Biochemist: How does an antibody grip a helix whose small nonpolar patch is bordered by charged side chains? That is the problem at this site on a DUF190 domain-containing protein.

The target sequence is: MRVSLLVFRLPSGTPNAEVGKFVKKLYGQATSSWGGKYTYRRPGLLDGVPHRKLLRGVVIVQRKDLAKVLAFLGEWKALVEVREIRPTVEDLQFLEKEPSAHGGGW

The starting antibody Fv is: VH: EVQLVQSGAEVKKPGSSVKVSCKASGYTFRNYVISWVRQAPGQGLEWMGVIIIKYDATNYAQKFQGRVTITADESTSTAYMELSSLRSEDTAVYYCARGGGPTGFDPLYWGQGTLVTVSS VL: NFMLTQPHSVSESPGKTVTISCTRSSGSITSATVQWYQQRPGSAPTTVIYENSKRFSGVPDRFSGSIDSSSNSASLTISGLKTEDEADYYCQSLDYDTLSLVFGGGTKLTVL

Folding the sequences together gives this model.
């Protein structure tokens, strides 16, 4: 399995509101309604991609999924560095899980 | 000046392959993606796939998966699209298109198009 | 997995204004930017609008793009119509789920 490490950030000066939208669209978000009585999760891009989040702005994916993540990062004008890495056993455990699309059943 | 100059028209028989070239100039080739888009006679635009040259990463439309190969040669600033197992419904004009950045897919600059005719 | 729906054809007289709609079938129109392309018969597409509302180099300011979140649509507006504007127009957005460029079906603009 070929594995890619992505390190990324939004450009300096990006408004905090836009940073928040980026983070939610990429990683997903927990949300609540009815005054906090119910909690829901809105999926982000990475919920459909086998990945491991090491830190905010640091993610590993399989090489075959690299183009999808790069396209999203490019839409947001993110600054990105990519490296091919030798995965640990733990990394492979994350990457071999099927992504749990919310209700997609794939 | 950004230019994408494609190879000339081709006439092919069913079952054969075609390889269309797209020569880029006026910019740093590896810093921009190249998509391939086709248009059958009287039809709309149909995306085939993309290469992110900087990272040698490709993605293909499901319809063409297994038949299309997109490559790039940085030494000649040329992208290629090869379509195999040609059928008559593959008769179309094939365009290369350059995006807006290293991973920006949305086309901004277009090649002139290459007519590929598949006939017996 | 969404579609972009455009009217099949629109027509208007020289000097008038036309608006071409592009409606996204599922998910938000704001999930990705919308581009607009012009294609004259026998020619390659050329970019008119990118990133929702930015005019591409050399495009006259009578061309404008906009987004309407409430109708989940994008629009291309051409004011001061000229006969040279007669062409097919395509909207386009990126589908991140499939990593695919989605094009609208195209709109034939006739200037009469």
């Amino acid at each position: 399995m070929r594995v890619s490490l992505l390190v990324f950030r939004l450009p300096s000066g990006t408004p905090n509101a836009e940073v928040g939208k980026f983070v939610k669209k990429l990683y997903g978000q927990a949300t609540s309604s009815w005054g906090g009585k119910y909690t829901y999760r809105r999926p982000g891009l990475l919920d459909g991609v086998p990945h491991r989040k090491l830190l905010r702005g640091v993610v590993i994916v399989q090489r075959k999924d690299l183009a999808k993540v790069l396209a999203f990062l490019g839409e947001w004008k993110a600054l990105v560095e990519v490296r091919e890495i030798r995965p640990t056993v733990e990394d492979l455990q994350f990457l071999e899980k099927e992504p749990s699309a919310h209700g997609g059943g794939w | 000046e950004v230019q994408l100059v494609q190879s000339g028209a081709e006439v092919k028989k069913p079952g054969s392959s075609v390889k269309v070239s797209c020569k880029a100039s006026g910019y740093t080739f590896r810093n921009y993606v190249i998509s391939w888009v086709r248009q059958a006679p009287g039809q709309g635009l149909e995306w085939m796939g993309v290469i992110i040259i900087k990272y040698d990463a490709t993605n293909y439309a499901q319809k063409f998966q297994g038949r299309v190969t997109i490559t790039a040669d940085e030494s000649t600033s040329t992208a290629y699209m090869e379509l195999s197992s040609l059928r008559s419904e593959d008769t179309a004009v094939y365009y290369c298109a350059r995006g807006g950045g290293p991973t920006g897919f949305d086309p901004l600059y277009w090649g002139q198009g290459t007519l590929v005719t598949v006939s017996s | 997995n969404f579609m972009l729906t455009q009217p099949h054809s629109v027509s208007e007289s020289p000097g008038k204004t036309v608006t071409i709609s592009c409606t996204r079938s599922s998910g938000s129109i704001t999930s990705a930017t919308v581009q607009w392309y012009q294609q004259r018969p026998g020619s390659a597409p050329t970019t008119v609008i990118y990133e929702n509302s930015k005019r591409f180099s050399g495009v006259p300011d009578r061309f404008s793009g906009s987004i309407d979140s409430s109708s989940n649509s994008a629009s291309l507006t051409i004011s001061g119509l000229k006969t040279e504007d007669e062409a097919d127009y395509y909207c386009q957005s990126l589908d991140y789920d499939t990593l695919s460029l989605v094009f609208g079906g195209g709109t034939k603009l006739t200037v009469l």

Structural biologist: It has to cover the patch while accommodating the charges. All structures and binding outcomes here are computed predictions, not measurements. Antibody residues are marked heavy or light and numbered sequentially along each chain, and the others belong to the target.

Biochemist: Take the starting Fv as the reference. What does heavy Y55R do in CDR-H2?

Structural biologist: The tyrosine lies against L70 and V82 and makes backbone-mediated hydrogen bonds with R63 and V80. The mutant is predicted to bind worse, so tyrosine stays. No reliable pose emerges for it, but losing the ring and bringing a positive charge near R63 could both be costly.

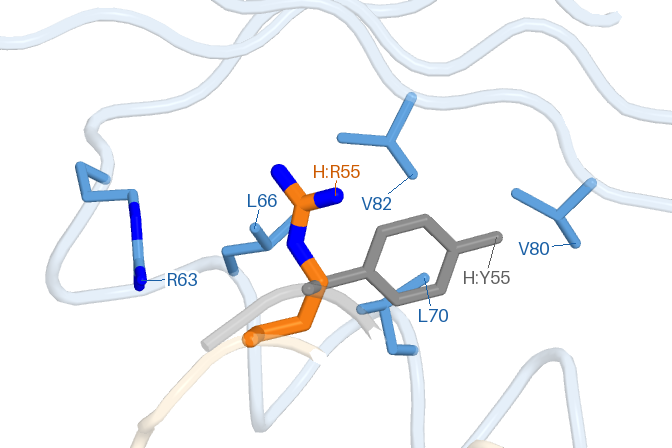
Heavy Y55R, with the old side chain gray, the new one orange, and target residues R63, L66, L70, V80 and V82 blue. Only one of the repeated predictions is pictured each time, with dashes for its possible hydrogen bonds; the discussion ignores those that don't recur across predictions.

Biochemist: And light T33S, in CDR-L1?

Structural biologist: Threonine rests against E75 and shares a backbone hydrogen bond with it. Predicted binding is about the same, and the reference stands. Serine keeps that bond and trades the packing for another hydrogen bond to E75, perhaps an even exchange.

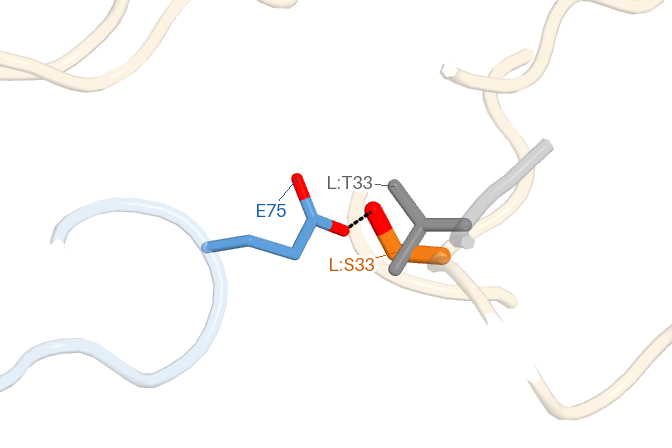
Light T33S beside target residue E75.

Biochemist: What happens when light Y96F removes a hydroxyl from CDR-L3?

Structural biologist: The tyrosine contacts L45, A71, F72 and E75, and hydrogen-bonds to E75. This substitution is expected to enhance affinity, and the mutant becomes the reference. Phenylalanine keeps the same neighbors without the hydrogen bond. Elsewhere, light L94 meets E75, and light K54 approaches the similarly charged K77. The hydroxyl's bond may not have repaid the cost of taking it out of water.

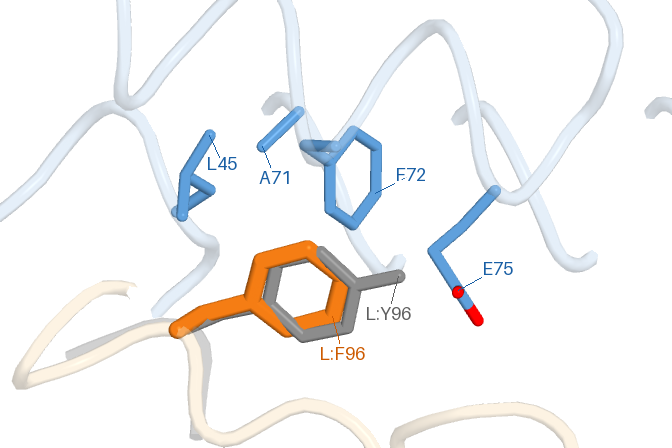
Light Y96F among target residues L45, A71, F72 and E75.

Biochemist: How does a larger ring fare, with heavy Y55W?

Structural biologist: In this reference the tyrosine touches L70 and V82 and has its backbone hydrogen bond with R63. Expected affinity hardly moves, so tyrosine remains. Tryptophan preserves those interactions and also reaches V80 and E81. Taken with arginine, this suggests that an aromatic ring suits the position, while extra area adds little.

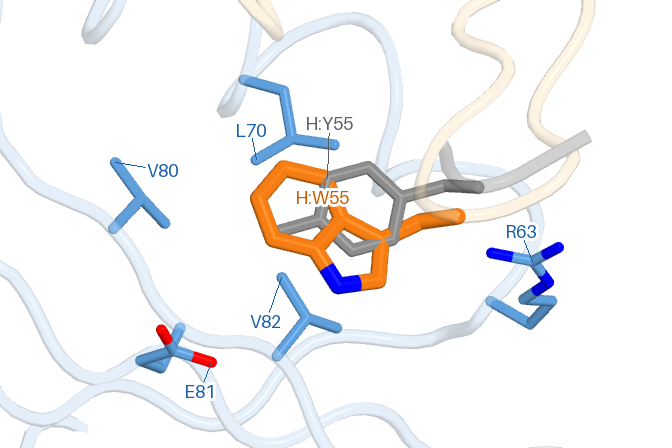
Heavy Y55W with target residues R63, L70, V80, E81 and V82.

Biochemist: Next door, what about removing a charge with heavy D56S?

Structural biologist: Aspartate only grazes R63 here. The mutant is predicted to bind about as well and is set aside. Serine makes a backbone hydrogen bond with R63, so the negative charge seems dispensable despite the nearby arginine.

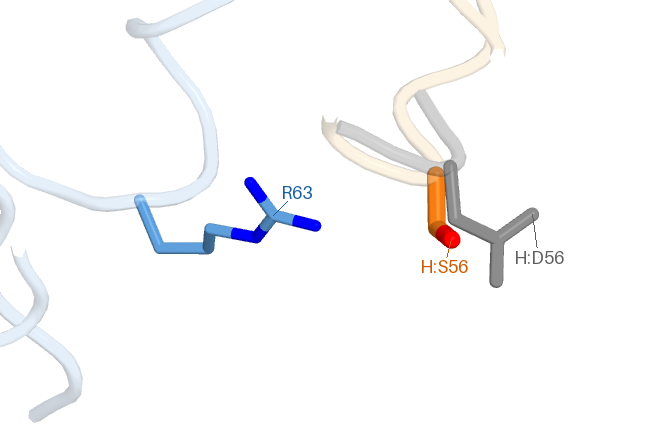
Heavy D56S near target residue R63.

Biochemist: Heavy G104A adds a methyl group to CDR-H3. What follows?

Structural biologist: Glycine makes only marginal contact with G74. Modelled binding is essentially unchanged, and glycine stays. Alanine finds no consistent partner on the target, and light L94 loses contact with E75. The methyl apparently has nothing useful to cover.

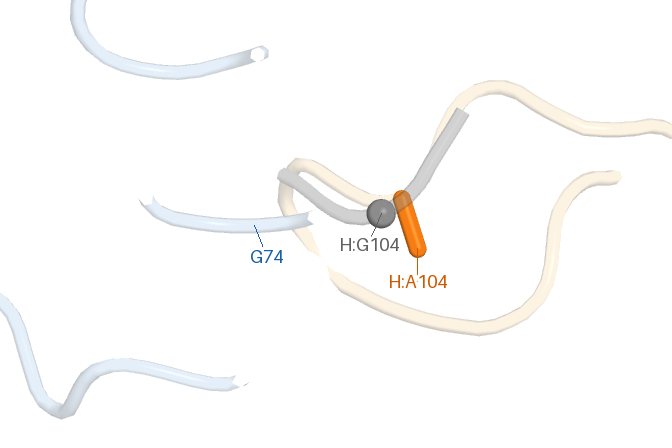
Heavy G104A near target residue G74.

Biochemist: What of light S31Y, a much bigger side chain in CDR-L1?

Structural biologist: Serine is just within reach of K25. No real change in affinity is expected, so the reference holds. Tyrosine leans on W106, but that residue ends a glycine-rich, probably mobile tail, which may make a poor anchor.

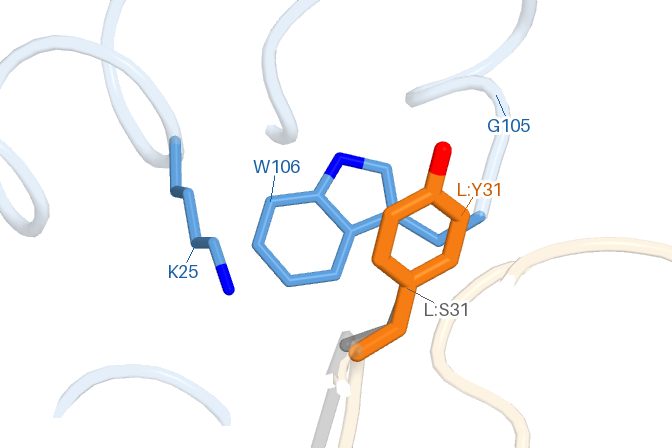
Light S31Y with target residues K25, G105 and W106.

Biochemist: And heavy A57V, in CDR-H2?

Structural biologist: Alanine brushes R63 and A67. This mutant is predicted to bind far better and becomes the reference, carrying light Y96F along. Valine settles against A67. A helical alanine leaves room for a close approach, and the branched side chain plausibly fills that space, although the contact alone is a modest explanation for so large an effect.

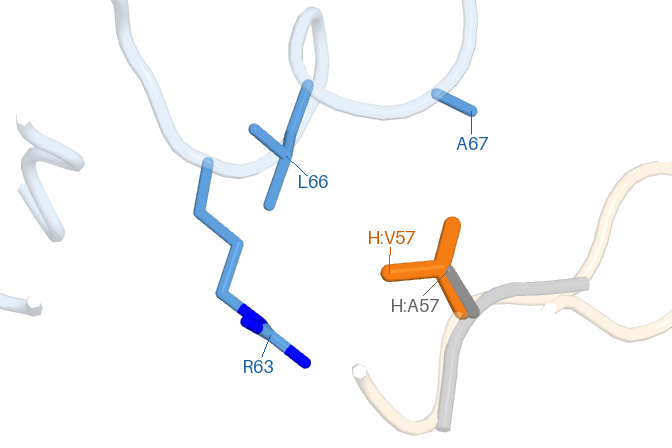
Heavy A57V with target residues R63, L66 and A67.

Biochemist: What does shortening a CDR-L3 side chain do, as in light L99A?

Structural biologist: Leucine sits against A67 and K68. The substitution is predicted to strengthen binding and joins the reference. Alanine retains both neighbors, while heavy V57 gains contact with L66, heavy N59 with A67, and light T33 with E75. Packing is lost between heavy Y55 and L70, light E51 and K77, and light L94 and E75. My reading is that less bulk lets the helix seat differently across both chains.

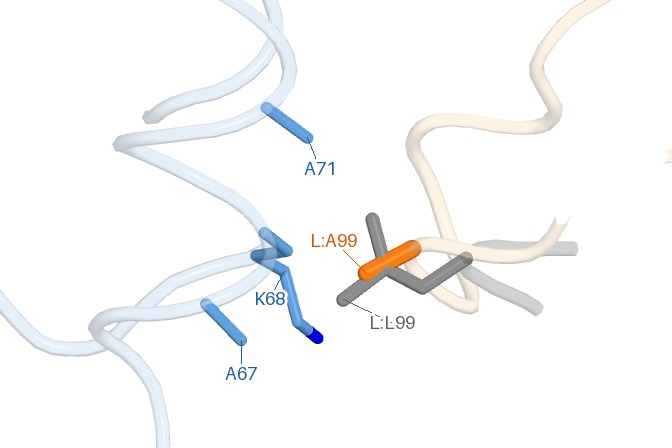
Light L99A beside target residues A67, K68 and A71.

Biochemist: How about trimming CDR-H2 with heavy I52V?

Structural biologist: Isoleucine lies against L70. Predicted affinity stays about level, and isoleucine is kept. Valine scarcely reaches L70, and heavy T103 loses its hydrogen bond to the L70 backbone. The contacts don't explain why those losses are tolerated.

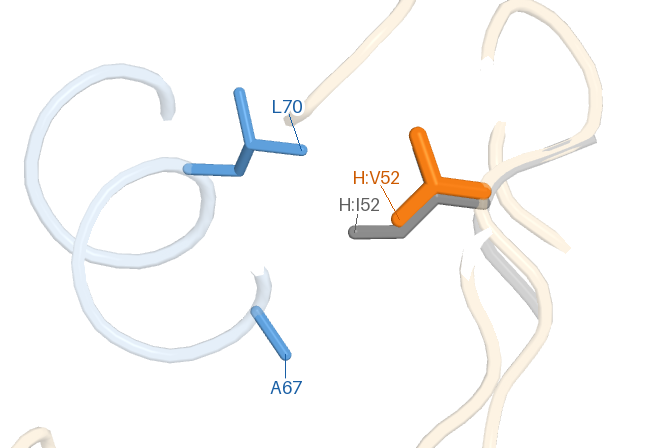
Heavy I52V with target residues A67 and L70.

Biochemist: Heavy F105I swaps a CDR-H3 ring for a branched chain. What is the result?

Structural biologist: Phenylalanine covers A71. The mutant is predicted to bind much like the reference and is not adopted. Isoleucine only skims A71, while light F96 loses A71 and light A99 loses A67. However, heavy Y55 regains L70 and light L94 regains E75, which may compensate.

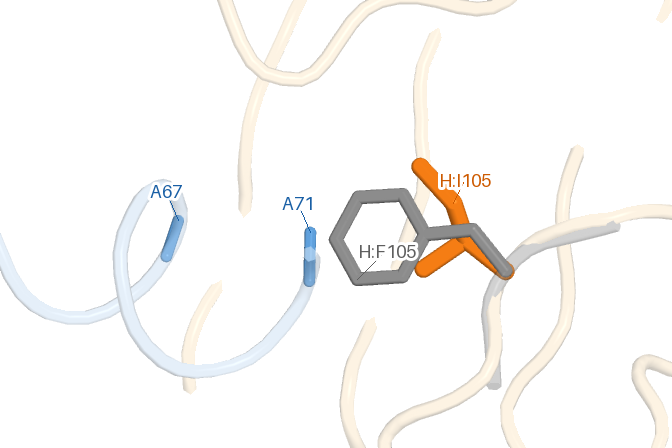
Heavy F105I with target residues A67 and A71.

Biochemist: What about a proline in CDR-L3, light D97P?

Structural biologist: Aspartate has only a glancing contact with K68. The substitution is expected to leave affinity much as it is, so aspartate stays. Proline meets W106, as do light S31 and light F96. Again, contact with the target's tail seems to be worth little.

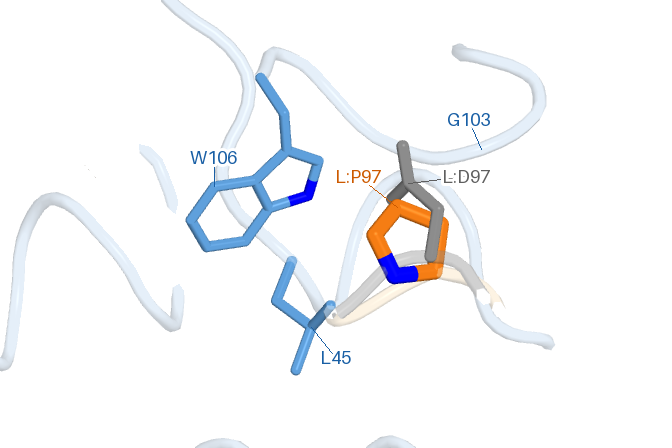
Light D97P with target residues L45, G103 and W106.

Biochemist: How does light T33S behave in the present reference?

Structural biologist: Threonine now has both backbone and side-chain hydrogen bonds with E75, and presses against it too. Once more, predicted binding is similar and threonine is retained. Serine keeps the bonds without the packing, suggesting that the methyl contributes little.

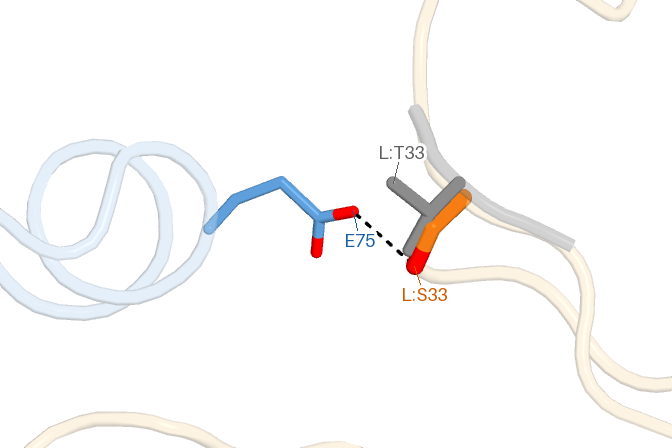
Light T33S in this background, beside target residue E75.

Biochemist: And if light F96L removes that ring altogether?

Structural biologist: Phenylalanine currently spans A71, F72 and E75. Modelled affinity is about equal, leaving the reference as it is. Leucine holds only F72. Light L94 picks up E75, while light T33 loses its packing there and light A99 parts from A67 and K68. A nonpolar side chain may matter more here than aromaticity, which would also fit the comparison with tyrosine.

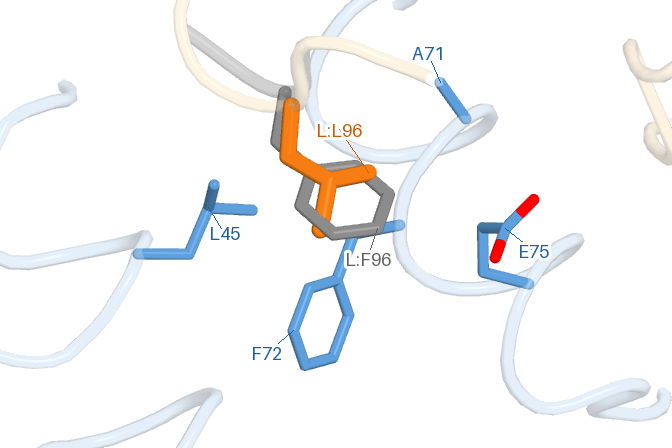
Light F96L among target residues L45, A71, F72 and E75.

Biochemist: What does a polar group do nearby, with light L94N?

Structural biologist: Leucine touches A71. The substitution is predicted neither to improve nor to impair binding appreciably, and leucine stays. Asparagine hydrogen-bonds to E75, and heavy Y55 recovers L70, possibly balancing the lost nonpolar contact.

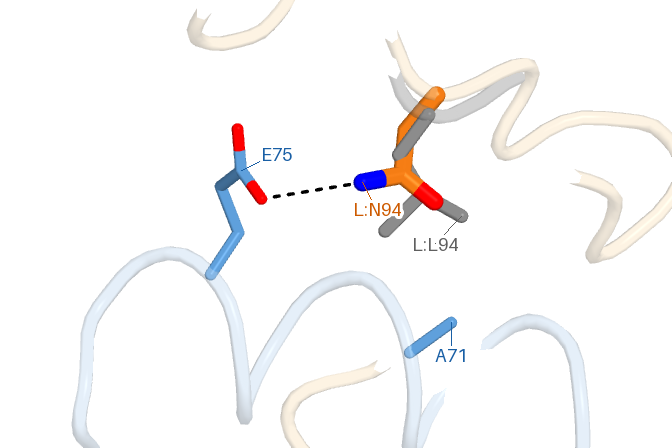
Light L94N with target residues A71 and E75.

Biochemist: Which design ranks highest overall?

Structural biologist: The one combining light Y96F, heavy A57V and light L99A. It is predicted to bind far better than the starting Fv, and its interface is modelled with confidence.

Its sequence is: VH: EVQLVQSGAEVKKPGSSVKVSCKASGYTFRNYVISWVRQAPGQGLEWMGVIIIKYDVTNYAQKFQGRVTITADESTSTAYMELSSLRSEDTAVYYCARGGGPTGFDPLYWGQGTLVTVSS VL: NFMLTQPHSVSESPGKTVTISCTRSSGSITSATVQWYQQRPGSAPTTVIYENSKRFSGVPDRFSGSIDSSSNSASLTISGLKTEDEADYYCQSLDFDTASLVFGGGTKLTVL

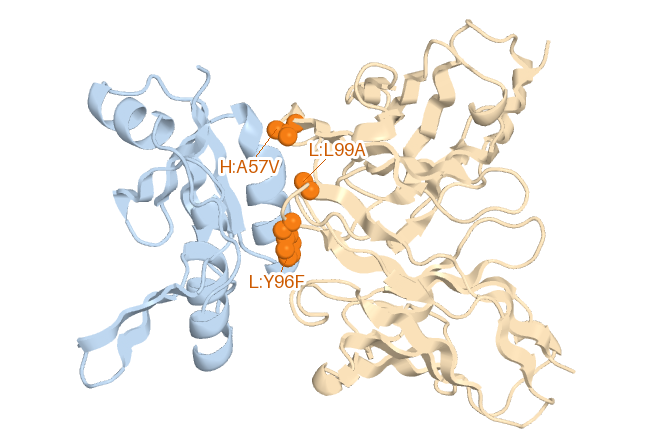
The whole final complex, with the target pale blue, the antibody pale orange, and side chains that differ from the start as orange spheres.

Biochemist: So what does this target want from a binder?

Structural biologist: The predictions favor closely fitted nonpolar side chains along the helix face from L66 to F72. Size preferences are local: valine over alanine at heavy 57, facing L66 and A67, but alanine over leucine at light 99, facing A67 and K68. At light 96 they favor phenylalanine over tyrosine, with leucine doing about as well as phenylalanine. At heavy 55, beside V82, either tyrosine or tryptophan serves. Heavy I52 and heavy F105 cover L70 and A71, and each tolerates a somewhat smaller nonpolar residue.

Around that core, heavy T103 hydrogen-bonds to the backbone of L70 and G74, and light E51 forms a salt bridge with K77, though no mutant tests either position directly. Threonine or serine at light 33 supplies a hydroxyl for E75. The predictions argue against arginine at heavy 55, a ring hydroxyl at light 96 and leucine's bulk at light 99, and they show no clear reward for reaching toward the target's tail.